# Substitutions in a nanobody against adrenal ferredoxin

The starting design is a 120-residue nanobody modelled against adrenal ferredoxin, an iron–sulfur electron carrier. All structures and binding outcomes here are computed; none comes from an experiment.

Target sequence: SSSEDKITVHFINRDGEKLTAKGKIGDSLLDVVVENNLDIDGFGACEGTLACSTCHLIFEDHVYEKLDVITDEENDMLDLAYGLTDRSRLGCQICLSKWMDNMTVRVPEAVADARQSVDVGKNS

Starting nanobody: QVQLQESGGGLVQAGGSLRLSCAASGSTSNIKIMGWYRQAPGKQRELVAHSSIRGRTKYADSVKGRFTISRDNAKNTVYLQMNSLKPEDTAVYYCNAISPLETGELIDYWGQGTQVTVSS

In silico complex, binder last:
């Protein structure tokens, strides 16, 4: 709970809402979303196992350039992400470092899907 | 609602070359992976090569160094340059495209296939 080992991350949700959260150095961005109970629909469905792309986040250029080299496994799943951009990574694979303090990440807009609602209400 | 059309198959002597083409039409904006599978009589369909929208490629071990996949994103077309062909490469070659839904679920699209026959 020491604030000295925590950094602040800003998530821009699909509706433009800015969600600000603190995370510990070493936590993944998925850990930050889960531990802070951030209201990002469908985020992290596979719980960081690289079996899905639902933790897809879009980074600022200056942050993206400094991220650790992406693994082949992350790249394979990321290639299948809806709304893929040149600055995309899977958030479950990005662990917080001190230099990331106050960075902003954006949730892809493409997940506002009426078919998601149909899936939930299918037995109707 | 992606349709895939293969071309370029045929009969070729061992050691020869062929270039396969596959053009995608329809709802192509979300295609992330395009590639080639093949199926010989009595065998299971196997991956030959695929290319991501970002140009990342993967090859089956049996074709590395002999086959080259390339992709023209503007034309939604993938190519397979097959060099140093062997009789073992004889198969129906199928084009494949993979698109995600907004939920992250994946849809596979398949072409009808094109026959490649390598005579000894």
């Amino acid at each position: 709970s020491s604030s000295e080992d925590k950094i602040t991350v800003h998530f821009i949700n699909r509706d433009g809402e800015k969600l600000t959260a603190k995370g510990k150095i070493g936590d993944s961005l998925l850990d930050v979303v889960v531990e802070n109970n951030l209201d990002i629909d469908g985020f992290g469905a596979c719980e960081g196992t690289l079996a899905c792309s639902t933790c897809h986040l879009i980074f600022e250029d200056h942050v993206y350039e400094k991220l650790d080299v992406i693994t082949d496994e992350e790249n394979d799943m990321l290639d299948l992400a809806y709304g893929l951009t040149d600055r995309s990574r899977l958030g479950c694979q990005i662990c917080l470092s001190k230099w990331m303090d106050n960075m902003t990440v954006r949730v892809p807009e493409a997940v506002a899907d009426a078919r998601q609602s149909v899936d939930v209400g299918k037995n109707s | 609602q992606v349709q895939l059309q293969e071309s370029g198959g045929g009969l070729v002597q061992a050691g020869g070359s062929l270039r396969l083409s596959c053009a995608a039409s329809g709802s192509t904006s979300n295609i992330k992976i395009m590639g080639w599978y093949r199926q010989a009589p009595g065998k299971q369909r196997e991956l030959v090569a695929h290319s991501s929208i970002r140009g990342r490629t993967k090859y089956a071990d049996s074709v590395k160094g002999r086959f080259t996949i390339s992709r023209d994103n503007a034309k939604n077309t993938v190519y397979l340059q097959m060099n140093s062909l062997k009789p073992e490469d004889t198969a129906v070659y199928y084009c494949n495209a993979i698109s995600p839904l907004e939920t992250g679920e994946l849809i596979d699209y398949w072409g009808q296939g094109t026959q490649v026959t390598v005579s000894s």

Numbering runs sequentially along each chain, without an antibody scheme.

The nanobody sits against an acidic helical stretch of the target. In CDR2, Arg54, Arg56 and Lys58 form salt bridges among the target's Asp72, Asp76 and Asp79, while Ser52 hydrogen-bonds to Asp79. Lys32 and Ile33 of CDR1 join Ile98, Pro100 and Leu106 of CDR3 around the target's Leu80. The nanobody's Pro100 and Glu102 also reach the target's Tyr82, in a neighbouring loop.

Each design below alters the incumbent, the best nanobody so far, and is compared with it.

## Design 1: Lys32→Leu and Lys58→Ser

With Lys32→Leu and Lys58→Ser, the modelled interface deteriorates sharply. In the incumbent, Lys32 lies against the target's Leu80 and Lys58 pairs with its Asp76. Leucine is shorter and branched, and serine cannot form a salt bridge. The variant has no reliable placement, so the cause is unresolved.

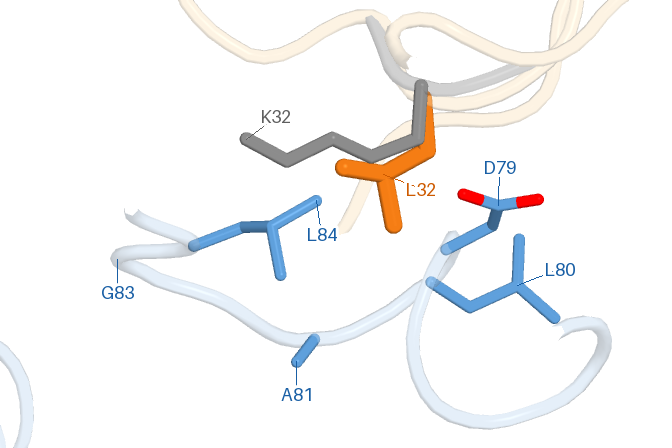
Lys32→Leu overlaid on the earlier pose near Asp79, Leu80 and Leu84, with the old side chain gray, the new one orange and target residues blue. Each close-up shows one of several predicted models, with close polar atoms joined by dashes; the description keeps to bonds found in a majority of the models.

## Design 2: Ile53→Arg

The modelled interface deteriorates with Ile53→Arg alone. This CDR2 isoleucine only grazes the target's Leu84, and the arginine variant cannot be positioned with confidence. A long, charged side chain may suit that nonpolar neighbour poorly, even on an acidic target.

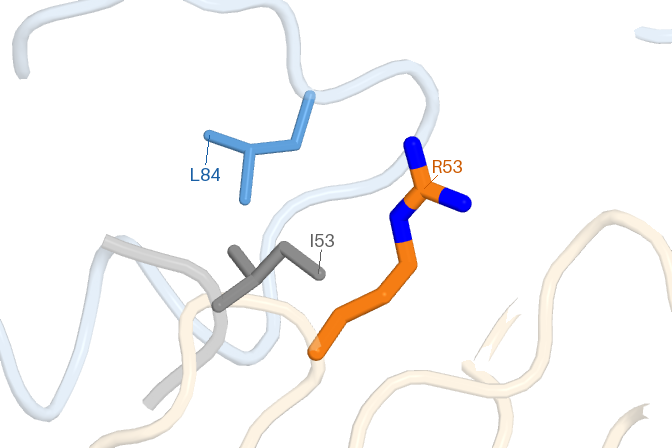
Ile53→Arg beside the target's Leu84.

## Design 3: Ile33→Phe and Arg56→Ser

Combining Ile33→Phe with Arg56→Ser makes the modelled interface deteriorate. Ile33 rests on the target's Leu80, while Arg56 forms salt bridges with its Asp72, Asp76 and Asp79. Lost charge pairing or crowding by the new ring could be responsible, but no dependable pose emerges.

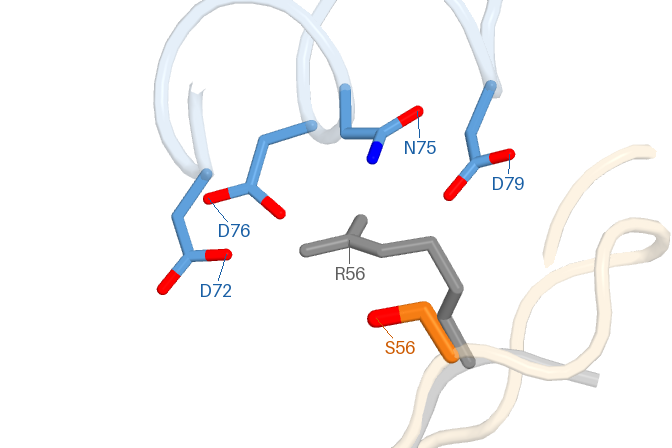
Arg56→Ser superimposed on the earlier pose, with the target's Asp72, Asn75, Asp76 and Asp79.

## Design 4: Arg54→Phe and Pro100→Val

Under Arg54→Phe and Pro100→Val, the modelled interface deteriorates. Arg54 hydrogen-bonds to the target's Asn75 and forms a salt bridge with its Asp79, roles a phenyl ring cannot fill. Pro100 contacts the target's Leu80 and Tyr82. The variant's pose is uncertain, and the starting design remains the incumbent.

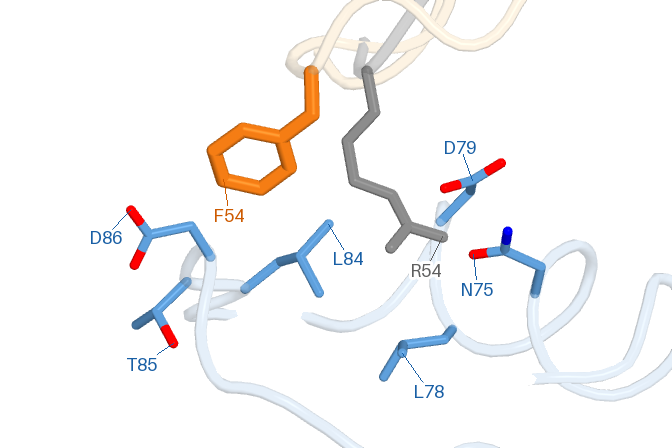
Arg54→Phe among the target's Asn75, Leu78, Asp79 and Leu84.

## Design 5: Leu106→Phe

Leu106→Phe by itself causes a large deterioration in the modelled interface. The CDR3 leucine packs against the target's Leu80, and phenylalanine yields no trustworthy pose. Both are hydrophobic, which suggests that size and shape matter here.

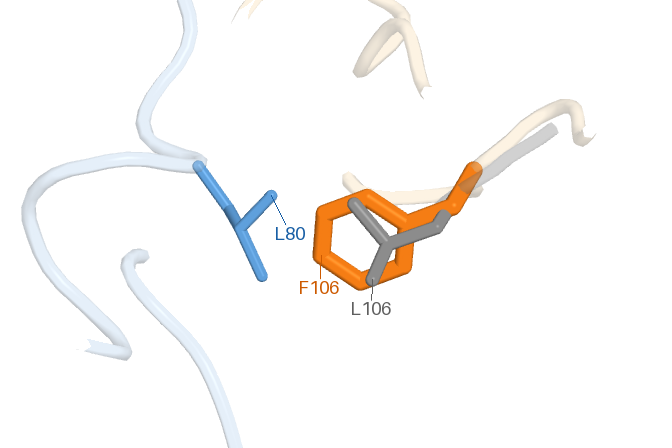
Leu106→Phe laid over the earlier pose beside the target's Leu80.

## Design 6: Ser29→Ala and Pro100→Val

With Ser29→Ala and Pro100→Val, the modelled interface improves, and both are carried forward. Position 29 in CDR1 makes no lasting contact either way. Val100 keeps the target's Tyr82 but leaves its Leu80, and the nanobody's Lys32 gains a hydrogen bond to the backbone of target Ala81.

Replacing proline may let CDR3 settle differently, though neither substitution is isolated. Since valine is tolerated here, Arg54→Phe looks the likelier liability in design 4.

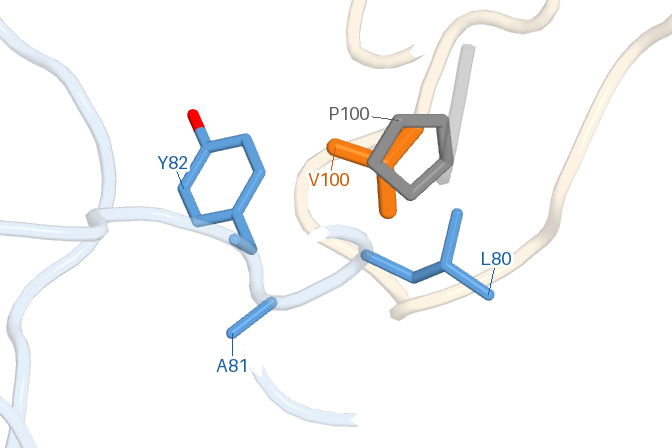
Pro100→Val by the target's Leu80, Ala81 and Tyr82, with the old binder laid onto the new pose.

## Design 7: Lys32→Met

The single substitution Lys32→Met improves the modelled interface and joins the incumbent. Lysine touches the target's Leu80 and hydrogen-bonds to its Ala81 backbone. Methionine gives up that bond but packs across the target's Asp79, Leu80 and Leu84. A flexible, unbranched, uncharged chain appears to suit this partly nonpolar patch.

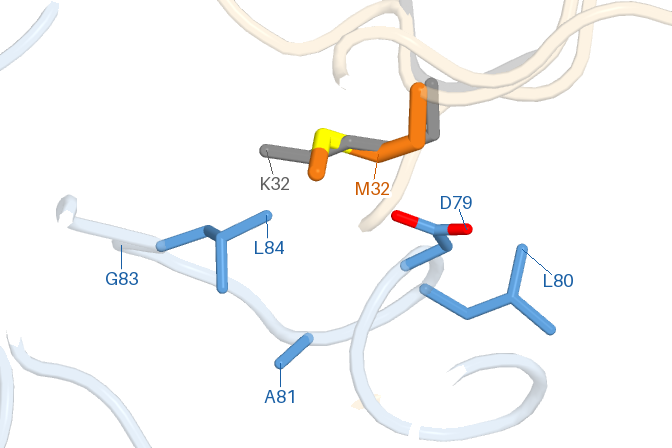
Lys32→Met with the target's Asp79, Leu80, Ala81 and Leu84.

## Design 8: Ala29→Tyr and Thr103→Phe

Ala29→Tyr together with Thr103→Phe improves the modelled interface, giving a new incumbent. Neither old residue holds a steady contact. Tyr29 now lies against the target's Ala112 and Asp113 and forms a backbone-to-backbone hydrogen bond with its Ala114, while Phe103 in CDR3 meets target Asp41.

The pose shifts, and the nanobody's Val100 regains the target's Leu80. The rings plausibly help by covering more surface, but their shares cannot be separated.

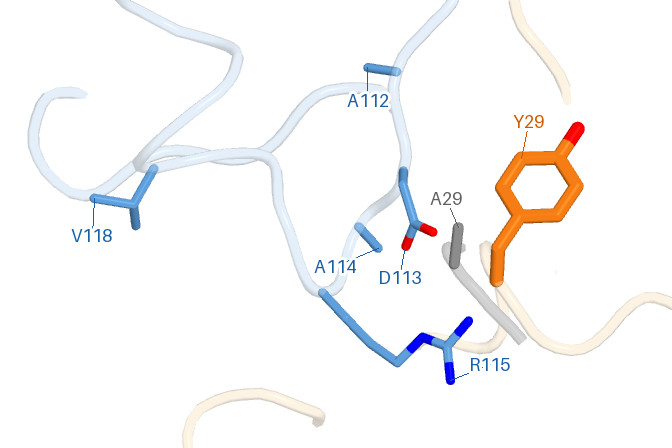
Ala29→Tyr alongside the target's Ala112, Asp113 and Ala114.

## Design 9: Asn30→Thr and Gly104→Arg

The modelled interface deteriorates markedly with Asn30→Thr and Gly104→Arg. Position 30 has no persistent contact before or after. Arg104 packs against the target's Thr54, which glycine only brushes, but the pose moves: Tyr29 loses target Asp113, and Met32 loses target Asp79 and Leu80. Accommodating arginine may pull CDR1 out of place.

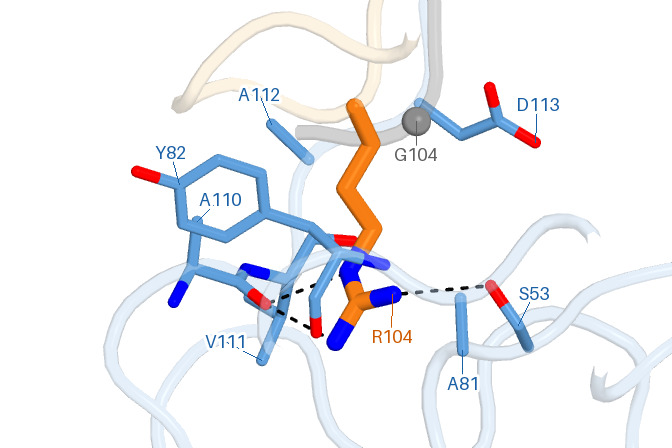
Gly104→Arg near the target's Ser53, Tyr82 and Ala110, with the old binder superimposed on the new pose.

## Design 10: Tyr29→Ile and Phe103→Leu

After Tyr29→Ile and Phe103→Leu, the modelled interface deteriorates severely. The incumbent's rings reach the target's Ala112–Ala114 stretch and Asp41, respectively. The smaller aliphatic replacements give no credible pose, hinting that hydrophobicity alone is insufficient in at least one position.

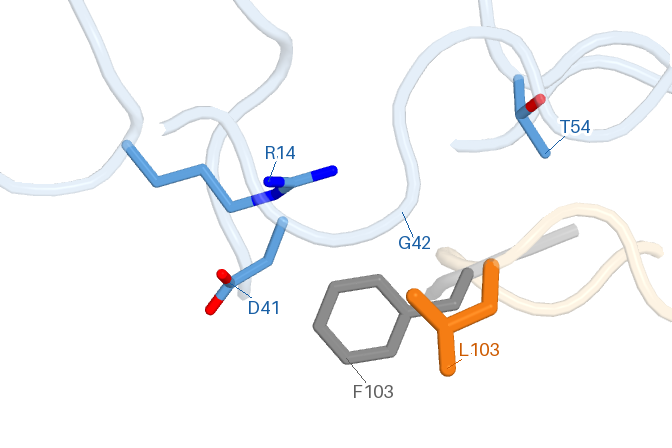
Phe103→Leu overlaid on the earlier pose, with the target's Arg14, Asp41, Gly42 and Thr54.

## Design 11: Ile98→Phe and Leu101→Pro

Ile98→Phe paired with Leu101→Pro brings a steep deterioration in the modelled interface. In the incumbent, these residues only skim the target's Leu80 and Tyr82, respectively, so lost contacts explain little. The variant cannot be placed reliably; added bulk or proline's constrained backbone may distort CDR3.

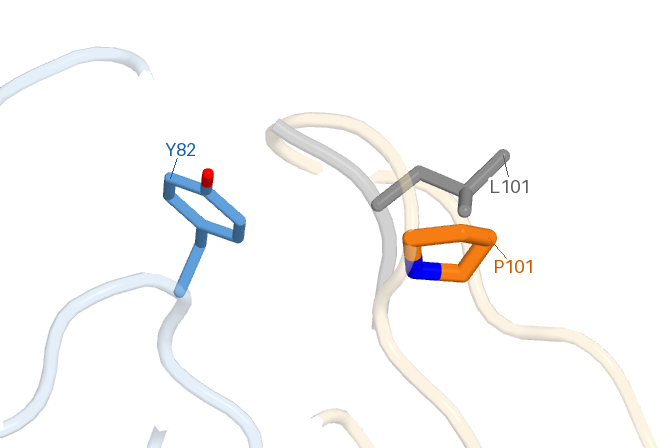
Leu101→Pro laid onto the earlier pose next to the target's Tyr82.

## Design 12: Met32→Arg and Phe103→Gly

With Met32→Arg and Phe103→Gly, the modelled interface deteriorates greatly. Arg32 retains the target's Asp79 and Leu80 and hydrogen-bonds to its Ala81 backbone, but drops its Leu84. Gly103 loses target Asp41. As the pose shifts, Tyr29 also parts from target Asp113 and Val100 from target Leu80. The new bond apparently cannot offset the lost packing.

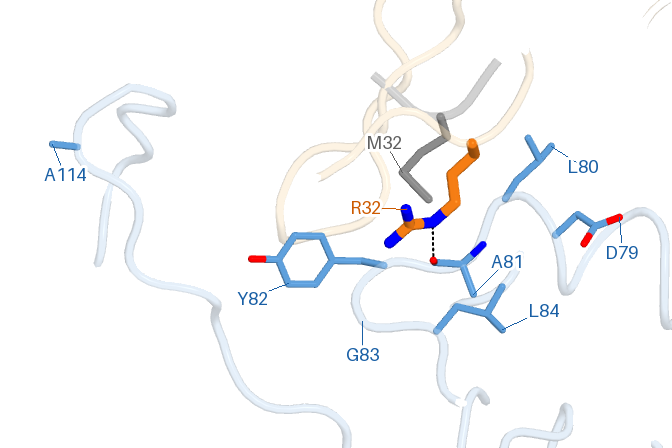
Met32→Arg among the target's Asp79, Leu80, Ala81 and Leu84.

## Design 13: Ile33→Gly and Val100→Leu

The modelled interface deteriorates heavily on making Ile33→Gly and Val100→Leu. Both original residues touch the target's Leu80, and Val100 also meets its Tyr82. Glycine removes a packing side chain, while leucine may overfill valine's space. Without a dependable pose, both explanations remain open.

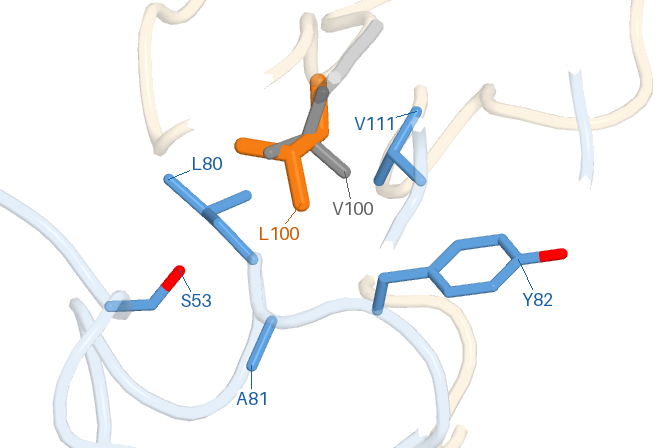
Val100→Leu near the target's Leu80, Ala81 and Tyr82.

## Design 14: Val100→Glu and Leu101→Thr

Val100→Glu and Leu101→Thr together make the modelled interface deteriorate sharply, leaving the pose uncertain. Glutamate introduces charge where valine packs against the target's Leu80 and Tyr82, which is probably costly. Threonine replaces a leucine with only marginal contact to that tyrosine, and its own effect is unknown.

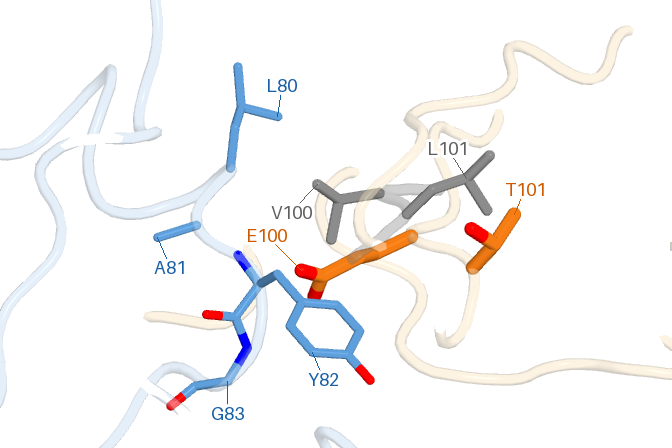
Val100→Glu and Leu101→Thr superimposed on the earlier pose, beside the target's Leu80 and Tyr82.

## Design 15: Lys58→Asn and Glu102→Ile

With Lys58→Asn and Glu102→Ile, the modelled interface improves, and this design becomes the incumbent. Asn58 abandons the salt bridge to the target's Asp76 and makes no steady contact. Glu102, by now paired with the target's Arg14, also surrenders its salt bridge, but isoleucine packs against that arginine and retains target Tyr82 and Ala110.

Nonpolar packing may serve this spot better than a charge pair, although the gain belongs to both substitutions jointly.

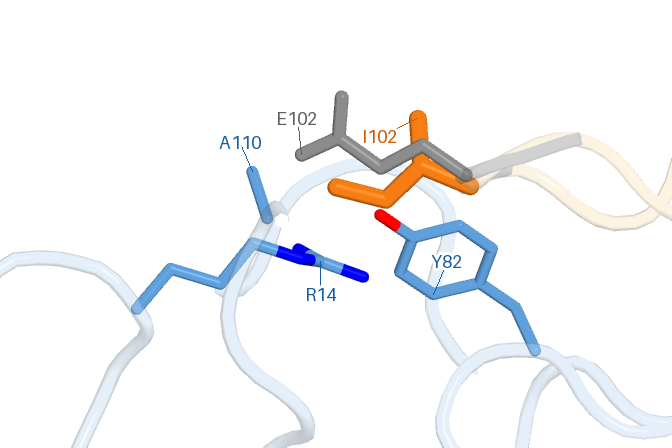
Glu102→Ile with the target's Arg14, Tyr82 and Ala110.

## Design 16: Leu101→Ile and Phe103→Tyr

Leu101→Ile and Phe103→Tyr produce a large deterioration in the modelled interface. Position 101 still only grazes the target's Tyr82. Phe103 now rests on the target's Arg14 and Asp41; tyrosine keeps both and adds its Gly42, while the pose shifts. These contacts do not explain a loss from such conservative changes.

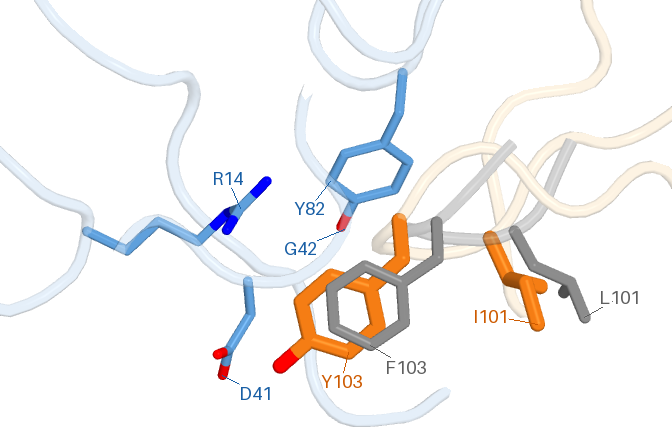
Phe103→Tyr and Leu101→Ile near the target's Arg14, Asp41, Gly42 and Tyr82.

## Design 17: Ile33→Leu and Phe103→Trp

The modelled interface deteriorates with Ile33→Leu and Phe103→Trp. Leu33 still meets the target's Leu80, and Trp103 still covers its Arg14 and Asp41. Unchanged partners offer no explanation, though altered branching or the larger ring may fit less closely.

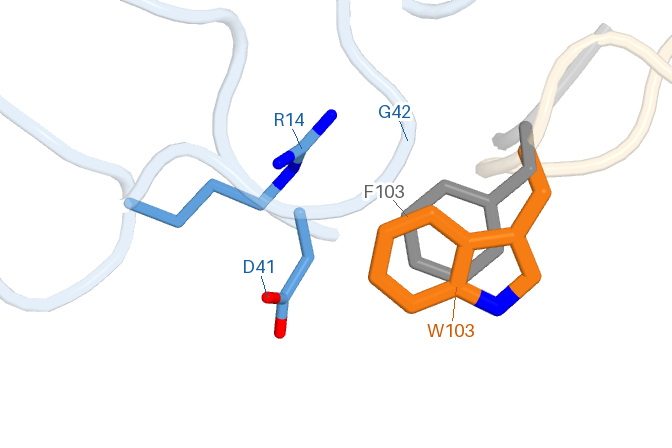
Phe103→Trp beside the target's Arg14, Asp41 and Gly42.

## Design 18: Tyr29→Phe and Ile102→Gln

On introducing Tyr29→Phe and Ile102→Gln, the modelled interface deteriorates. In this incumbent, Tyr29 lies against the target's Val111 and Gln116; phenylalanine keeps Val111 but exchanges Gln116 for Arg115. Gln102 retains target Tyr82 while losing Arg14 and Ala110. Reduced packing at 102 is a plausible cause, but the missing hydroxyl at 29 may also matter.

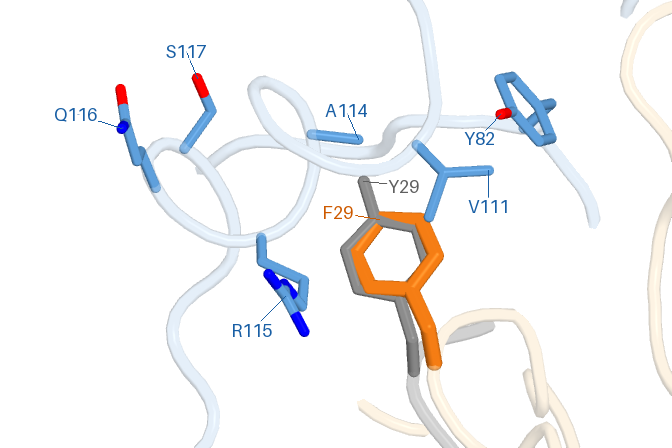
Tyr29→Phe among the target's Val111, Arg115 and Gln116.

## The resulting nanobody

Design 15 is the best overall. It differs from the start by Ser29→Tyr, Lys32→Met, Lys58→Asn, Pro100→Val, Glu102→Ile and Thr103→Phe. Its modelled interface is greatly improved and is predicted with confidence.

Final nanobody: QVQLQESGGGLVQAGGSLRLSCAASGSTYNIMIMGWYRQAPGKQRELVAHSSIRGRTNYADSVKGRFTISRDNAKNTVYLQMNSLKPEDTAVYYCNAISVLIFGELIDYWGQGTQVTVSS

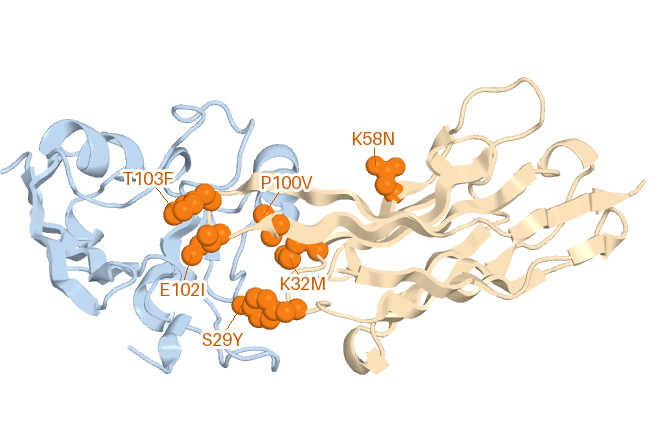
The final complex, with the target pale blue, the binder pale orange and side chains that differ from the start as orange spheres.

## What this target wants from a binder

The predictions favor polar and positive side chains against the acidic helix. The nanobody's Ser52, Arg54 and Arg56 together engage the target's Asn75, Asp76 and Asp79. The salt bridge from binder position 58 appears dispensable.

Around the target's Leu80, they favor modestly sized nonpolar residues: the binder's Met32, Ile33, Val100 and Leu106. Methionine, which also reaches target Leu84, is the only gain shown by a lone substitution.

On the surrounding target loops, they favor the binder's Ile102 against Arg14, Tyr82 and Ala110, its Phe103 against Arg14 and Asp41, and its Tyr29 against Val111 and Gln116. These preferences all rest on paired substitutions.

The clearest things to avoid are arginine at binder position 53 and phenylalanine at 106, each unfavorable alone. Paired designs also argue against removing the CDR2 arginines, putting charge at 100, enlarging Gly104 to arginine or replacing Phe103. An added contact is not enough in these models, particularly when packing around the target's Leu80 is lost.